The chemical problem at this site is to cover oily and aromatic side chains while also satisfying the charged and polar groups among them. The surface belongs to a bacterial enzyme, UDP-N-acetylmuramoylalanyl-D-glutamate--2,6-diaminopimelate ligase, and the binder is a 79-residue miniprotein.

Target sequence: MTELHKKSGKIPLRIDPKLHEALVEHADMEGRSLNNYLTKLLEEGLQPKTFEDRQFVGQVISGENFDLTSRLVKISGIYYRYLIDNATVANIAAQYVVIEANGNILTLRELK

Starting binder: GAQKVIEEIERDFEERKKYVKREGNEDLARFYNGQRQLFAEVLEEIAGLSEEEKEKELRALREVLKTNFKSFIQNLRAQ

Here is the predicted structure of the unmutated complex.
Amino acid sequence: MTELHKKSGKIPLRIDPKLHEALVEHADMEGRSLNNYLTKLLEEGLQPKTFEDRQFVGQVISGENFDLTSRLVKISGIYYRYLIDNATVANIAAQYVVIEANGNILTLRELK
Amino acid sequence: GAQKVIEEIERDFEERKKYVKREGNEDLARFYNGQRQLFAEVLEEIAGLSEEEKEKELRALREVLKTNFKSFIQNLRAQ
Repeated sequence: MTELHKKSGKIPLRIDPKLHEALVEHADMEGRSLNNYLTKLLEEGLQPKTFEDRQFVGQVISGENFDLTSRLVKISGIYYRYLIDNATVANIAAQYVVIEANGNILTLRELK
Repeated sequence: GAQKVIEEIERDFEERKKYVKREGNEDLARFYNGQRQLFAEVLEEIAGLSEEEKEKELRALREVLKTNFKSFIQNLRAQ
């Protein structure tokens, strides 16, 4: 059963002709229709960068910041849960790059 | 025991919710939601523990949640 919607999904849009050309080219490079490509960009744009995305993603942190008992990692005074995408055990002697943040969880990658 | 600490944590969240709504800051709202998710996840993980162990884990969690909220606000203000 489909819920009733107040909006049709049709949006009149006027944009700079150069931007229009760029969007067509980018959509084609990904094998997407222009409409599909624009929908993708709008969906991504509705997901604003979080504090953690802006502040932590791309940063390197010392493994000394792990609290192994609680399975939390401390960054800028804040405790986050973590996943390590290239190891099963947190190593306090290693360094890690933050590759992703989702809610209360940071995804870390051990630098070898 | 454990139920008393759960109620204390919920009261903390209710006070923080009021602050978050007053501030109207999207980063703070998302962070608040992340902290509630952390609380829910910990509750699932400790469900099989004794009442004494649950209470101990929940008191530790409460301190983590207090630290996190304070530190996050400090980080926001430093931006």

All structures and binding effects here come from computation, not measurement.

The binder's second helix runs past the target's Pro48, Phe51, Ile78 and Asn104 and forms salt bridges with Arg54, Arg71 and Arg81. Its third helix lies against the target's Phe51, Leu72 and the stretch from Ser76 to Tyr79. Each candidate carries mutations to the binder and is compared with the current lead, initially the starting design.

Do D27I and F72E together favour binding or disfavour it?

Prediction: They strongly disfavour it. The binder's Asp27, on the second helix, rests against the target's Phe51 and pairs with Arg54, while isoleucine finds no lasting partner. On the third helix, glutamate replacing Phe72 keeps the target's Ile78 but loses Phe51. Both the broken salt bridge and a charge on an oily patch are plausible costs.

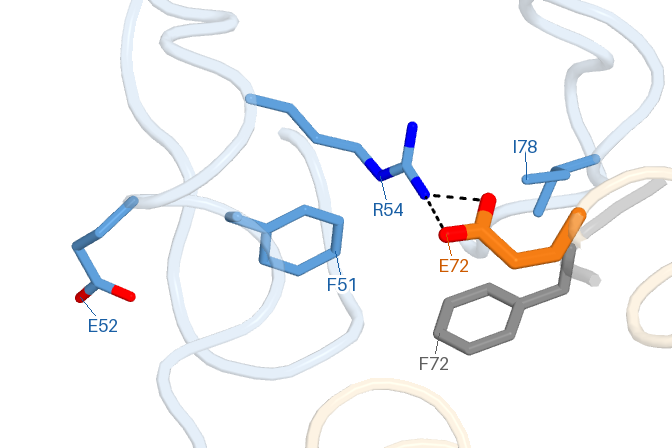
F72E beside the target's Phe51, Glu52, Arg54 and Ile78, with the old side chain gray, the new one orange and target residues blue. Only one of the repeated predictions is pictured each time, with dashes for its possible hydrogen bonds; the text follows the consensus of the predictions, so the two can differ.

Do F31Y and E41R reduce the binder's affinity for the target?

Prediction: Yes, affinity seems to fall sharply. In the lead's second helix, Phe31 lies on the target's Ile78 and Glu41 pairs with Arg81. The candidate has no reliable bound structure, but reversing the charge opposite Arg81 could cause repulsion, and tyrosine's hydroxyl may lack room or a partner.

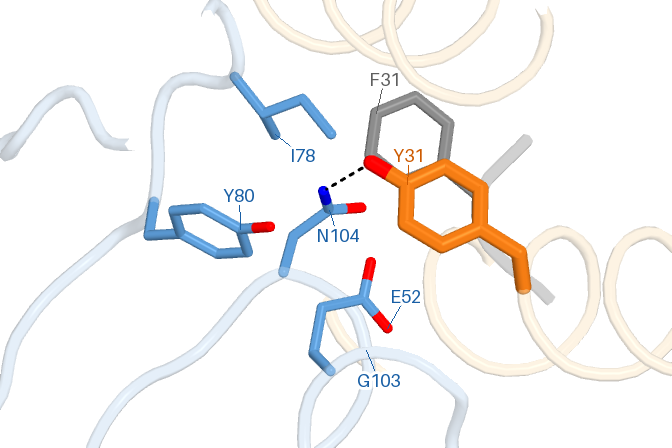
F31Y among the target's Glu52, Ile78, Tyr80, Gly103 and Asn104.

What do E41D and F72H do to the strength of the complex?

Prediction: They weaken it greatly. Aspartate keeps the charge of the binder's Glu41 but is one carbon shorter, and the salt bridge gives way to glancing contact with the target's Arg81 and Asn104. Histidine still meets the target's Phe51 and Ile78, though its smaller, polar ring may cover them less well.

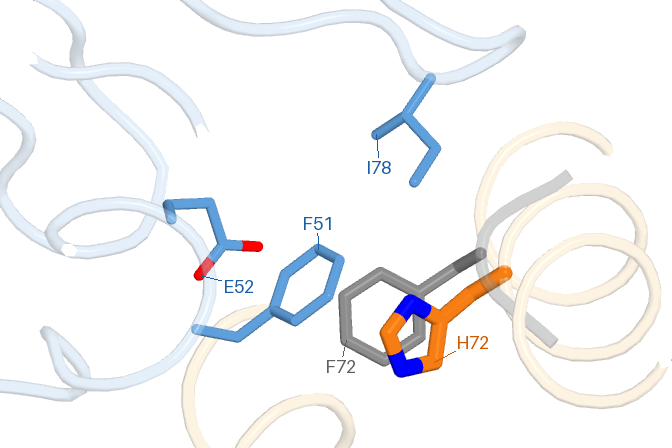
F72H with the target's Phe51, Glu52 and Ile78.

Is this binder improved by L38R and V42A?

Prediction: It appears not; binding worsens considerably. On the second helix, Leu38 sits against the target's Arg81 and Asn104. Arginine keeps only Asn104, perhaps because like charges repel, and alanine loses Val42's faint touch on Arg81. The binder's Gln35 gains a hydrogen bond to Asn104, but its Val64 leaves the target's Tyr79.

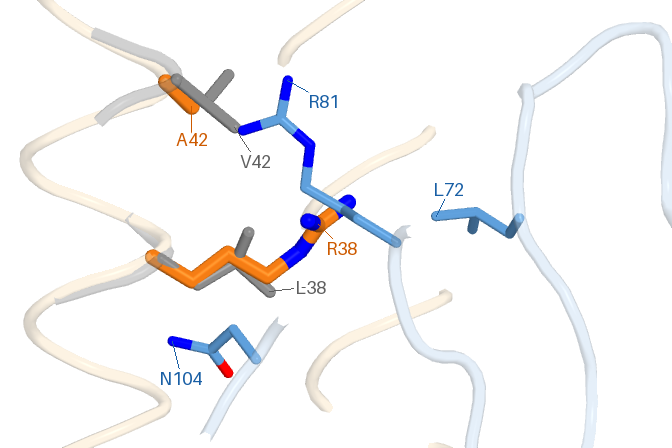
L38R and V42A near the target's Leu72, Arg81 and Asn104, with the old binder laid onto the new pose.

Do D27G, N68Q and N75M help binding or hinder it?

Prediction: They hinder it severely, leaving the binder's placement uncertain. Glycine removes the charge facing the target's Arg54. On the third helix, Asn68 and Asn75 hydrogen-bond to the target's backbone at Tyr79 and Ser76, respectively. Glutamine may overshoot the first site, and methionine has no amide to offer the second.

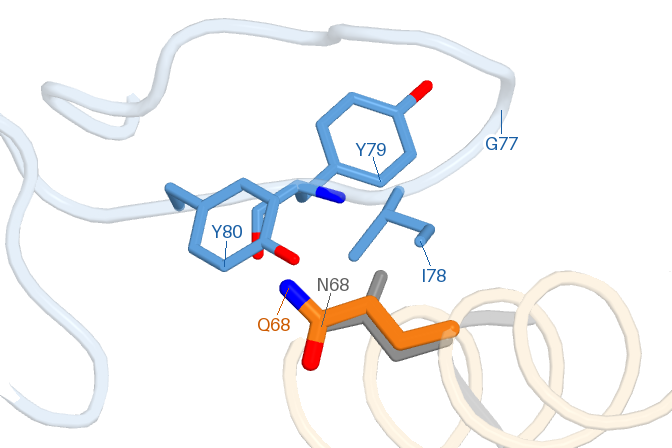
N68Q by the target's Gly77, Ile78, Tyr79 and Tyr80, with the candidate overlaid on the earlier design's pose.

Do L38I, N68Q and F72V lower affinity for the target?

Prediction: Yes, it seems to drop steeply, and no dependable docked arrangement emerges. Isoleucine changes the shape presented to the target's Arg81 and Asn104, glutamine again lengthens the amide aimed at Tyr79, and valine is probably too small to span Phe51 and Ile78. Their separate effects are unknown.

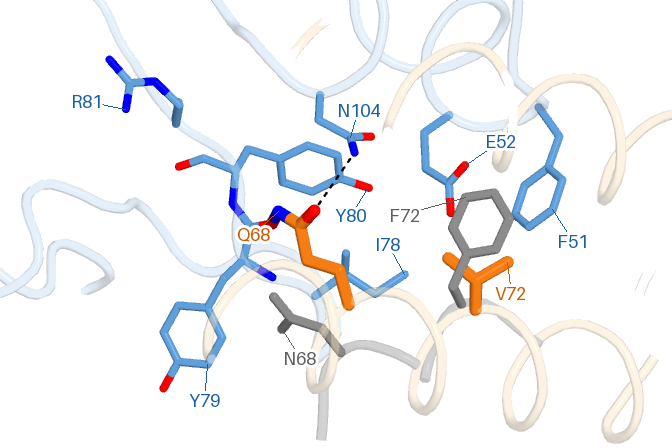
N68Q and F72V with the target's Phe51, Glu52, Ile78, Tyr79, Tyr80, Arg81 and Asn104.

How do F31L and N68I affect the strength of the complex?

Prediction: They make it much weaker. The binder's Phe31 and Asn68 both lie against the target's Ile78, and oily replacements might seem to suit that neighbour. However, leucine lacks the flat ring, and isoleucine's side chain cannot hydrogen-bond to the target's Tyr79 backbone. These explanations are tentative because the candidate's position is unresolved.

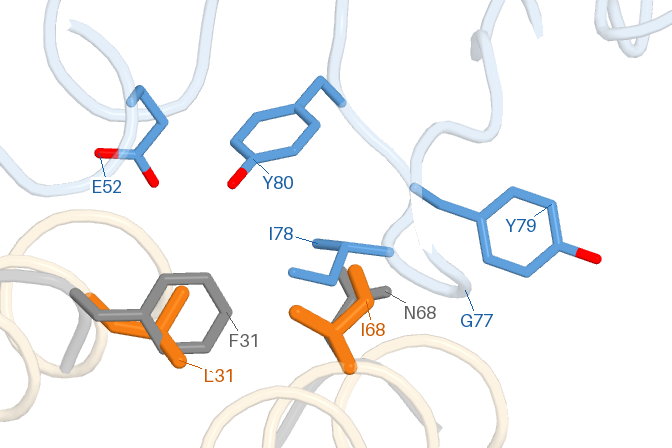
N68I and F31L near the target's Glu52, Gly77, Ile78, Tyr79 and Tyr80, superimposed on the earlier design's pose.

Do L38F, E41D and N68D make this a better binder?

Prediction: It appears not; binding is far poorer, with no trustworthy model of the complex. Phenylalanine adds bulk beside the target's Arg81, while Asp41 shortens the binder's reach toward it. Asp68 has asparagine's shape but cannot donate a hydrogen bond, and it may bury a charge against the target's Ile78 and Tyr79.

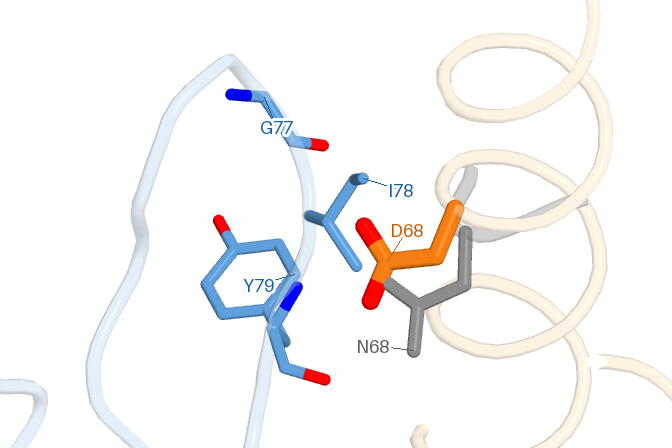
N68D beside the target's Gly77, Ile78 and Tyr79, shown on the earlier design's pose.

Is binding favoured or disfavoured by R30F and L38F?

Prediction: It is favoured. Phe38 keeps leucine's contacts with the target's Arg81 and Asn104 and also reaches Leu72. Its broad ring may fill this space better and can lie flat against an arginine. Earlier in the same helix, Phe30 gives up Arg30's contact with the target's Pro48. Position 38 offers the more obvious explanation, but neither mutation is tested alone. Both carry forward in the new lead.

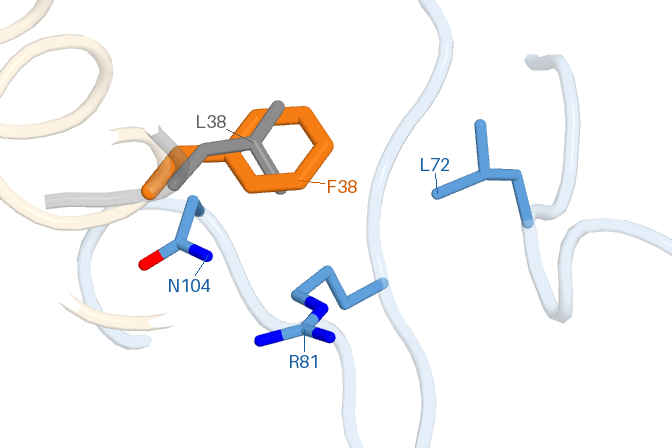
L38F with the target's Leu72, Arg81 and Asn104.

Do D27E, F38M and F72N cost the binder affinity?

Prediction: Yes, apparently a great deal. Glu27 only brushes the target's Arg54, so the right charge does not guarantee a salt bridge. Met38 retains the target's Arg81 and Asn104 but not Leu72. Small, polar Asn72 loses the target's Phe51 and merely grazes Ile78, and the binder's Asn75 also comes away from Phe51.

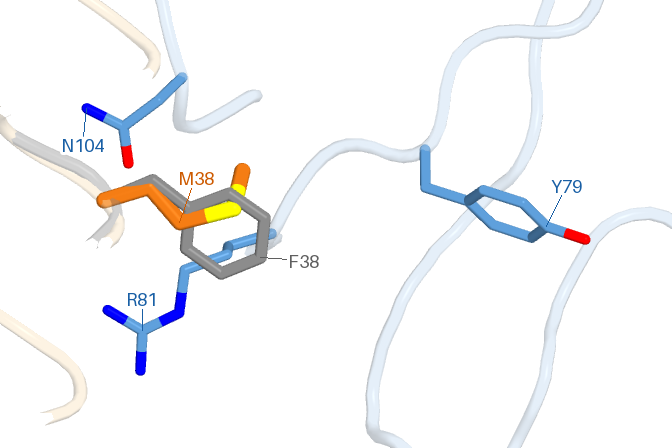
F38M near the target's Tyr79, Arg81 and Asn104, with the old binder superimposed on the new pose.

What happens to the strength of the complex with E41Q and F72R?

Prediction: It falls markedly, and the binder settles into no convincing position. Glutamine matches the length of the binder's Glu41 but lacks the charge that attracts the target's Arg81. Arginine brings a charge to where phenylalanine covers the target's Phe51 and Ile78. Either could be responsible.

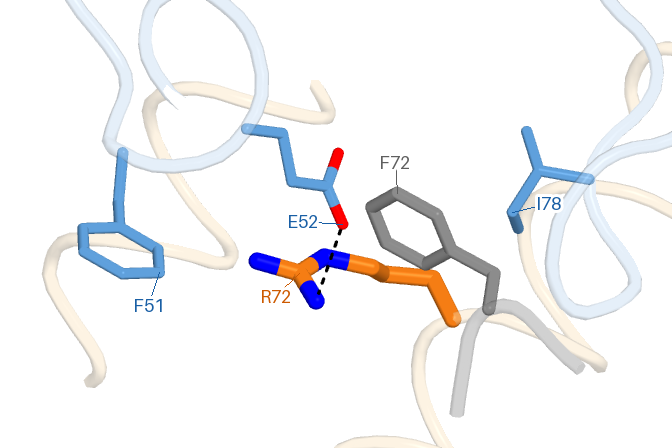
F72R against the target's Phe51, Glu52 and Ile78.

Is the lead improved by K17R and N75I?

Prediction: It appears not; binding worsens. Position 17, on the binder's first helix, has no persistent target contact with either side chain. Ile75 keeps the target's Phe51 and adds Ile78, but forfeits asparagine's hydrogen bond to the Ser76 backbone. The extra oily contact probably does not repay that loss, although an indirect effect of K17R remains possible.

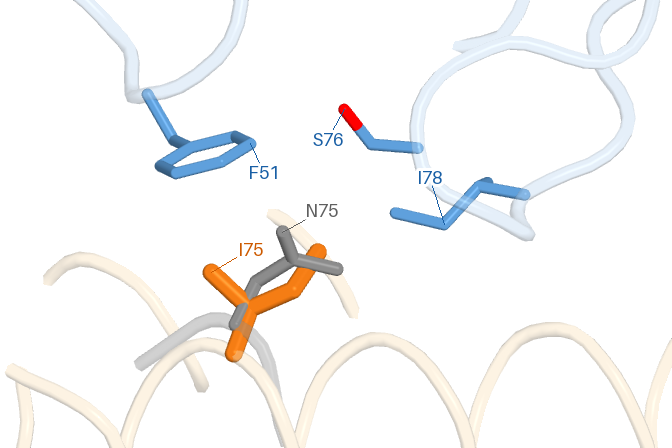
N75I beside the target's Phe51, Ser76 and Ile78.

Do S71Y, F72I and Q79V work for binding or against it?

Prediction: Heavily against it, and the bound geometry becomes unclear. On the third helix, Ser71 fits close to the target's Gly77 and hydrogen-bonds to its backbone, where tyrosine may be too bulky. Isoleucine removes the ring covering the target's Phe51 and Ile78. The binder's Gln79, in the terminal loop, only skims Phe51 in the lead, so it has less to lose.

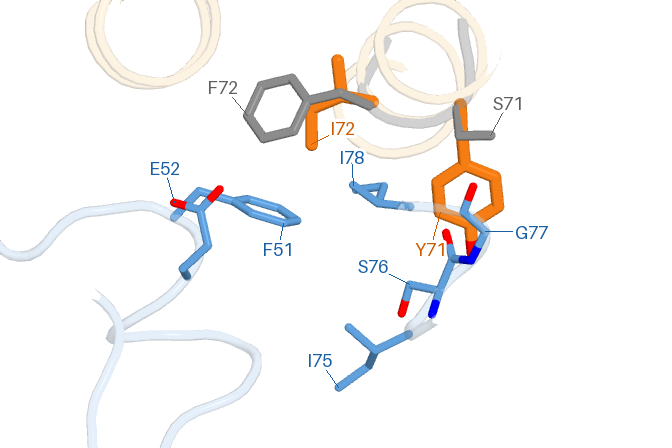
S71Y and F72I with the target's Phe51, Glu52, Ile75, Ser76, Gly77 and Ile78, overlaid on the earlier design's pose.

Do E26L, G34S and Q37E reduce the binder's affinity?

Prediction: No, affinity seems to increase. All lie on the second helix. The binder's Gly34 by now only brushes the target's Gly103 and Asn104, whereas serine settles against Gly103. It may fill a small gap and steady the helix. Leu26 loses a marginal contact with the target's Pro48, and Glu37 grazes Asn104 just as glutamine does. The gain cannot be assigned to one mutation, and all three pass into the new lead.

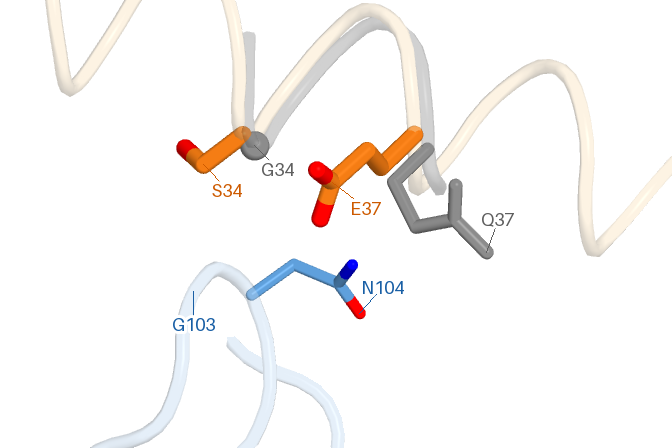
G34S and Q37E near the target's Gly103 and Asn104.

What do E41Q and F72R do to the strength of the complex when made in this lead?

Prediction: They weaken it, though this time contacts can be traced. The lead's Glu41 pairs with the target's Arg81 and hydrogen-bonds to Asn104, while glutamine manages only a hydrogen bond to Arg81. Arg72 still lies on the target's Phe51 and Ile78, but the binder's Asn75 loses Phe51. Touching the same residues may not make arginine a substitute for a nonpolar ring.

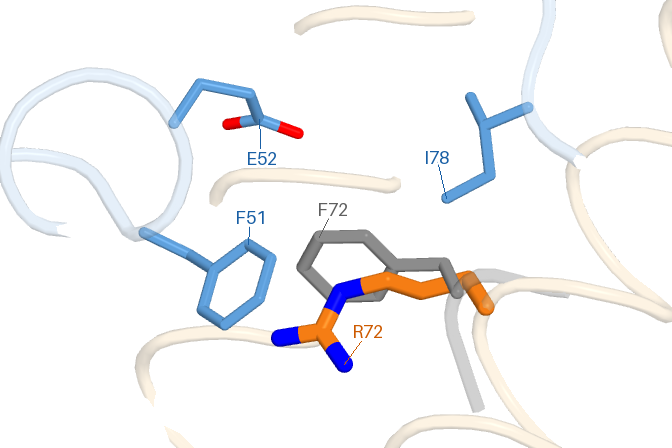
F72R alongside the target's Phe51, Glu52 and Ile78.

Is this binder improved by F38V, E45R and N75E?

Prediction: It appears not; binding deteriorates badly, and no credible complex forms in the model. Valine shrinks the side chain lying on the target's Arg81 and Asn104. On the same helix, Arg45 turns a salt bridge with Arg81 into likely repulsion. Glu75 lacks the donor group that asparagine can offer the target's Ser76 backbone.

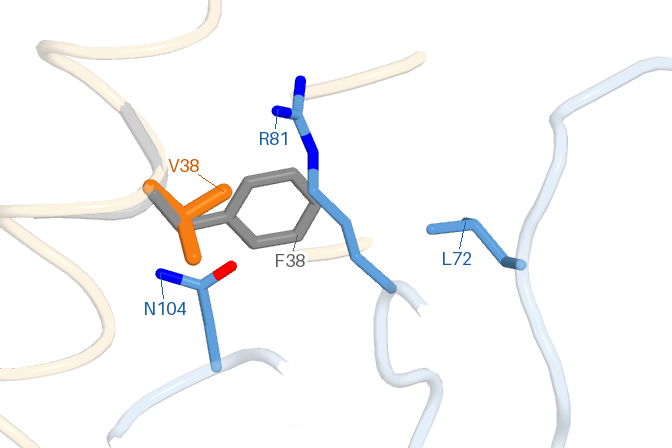
F38V by the target's Leu72, Arg81 and Asn104, with the candidate placed on the earlier design's pose.

The best design overall carries E26L, R30F, G34S, Q37E and L38F. It is predicted to bind far better than the start, with a confidently modelled interface. In that model, the binder's Phe30 does rest on the target's Pro48, while Phe38 no longer reaches Leu72.

Final binder: GAQKVIEEIERDFEERKKYVKREGNLDLAFFYNSQREFFAEVLEEIAGLSEEEKEKELRALREVLKTNFKSFIQNLRAQ

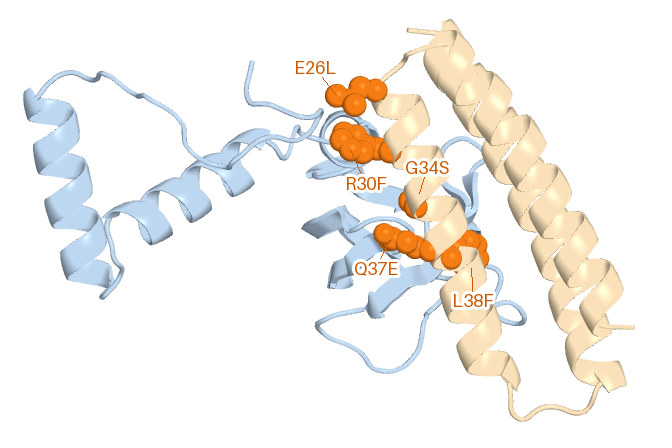
The final complex, with the target pale blue, the binder pale orange and side chains that differ from the start as orange spheres.

What does this target want from a binder?

Mutations are always tested in groups, so each preference is an inference. The predictions favour phenylalanine at binder positions 31 and 72, covering the target's Ile78 and, from position 72, Phe51. They favour another at 38 against Arg81 and Asn104, together with one at 30 near Pro48 and a small serine at 34 against Gly103. The binder's unmutated Val64 and Thr67 add cover over the target's Tyr79.

The favoured polar groups have particular lengths. The binder's Asp27 faces the target's Arg54, and Glu41 and Glu45 face Arg81. Its Asn68, Ser71 and Asn75 hydrogen-bond to the target's backbone at Tyr79, Gly77 and Ser76, respectively.

The predictions discourage positive charge near the target's Arg81, swaps between aspartate and glutamate at binder positions 27 and 41, and smaller or polar replacements for Phe72. They also discourage trading the third helix's backbone hydrogen bonds for bulk or oily contact.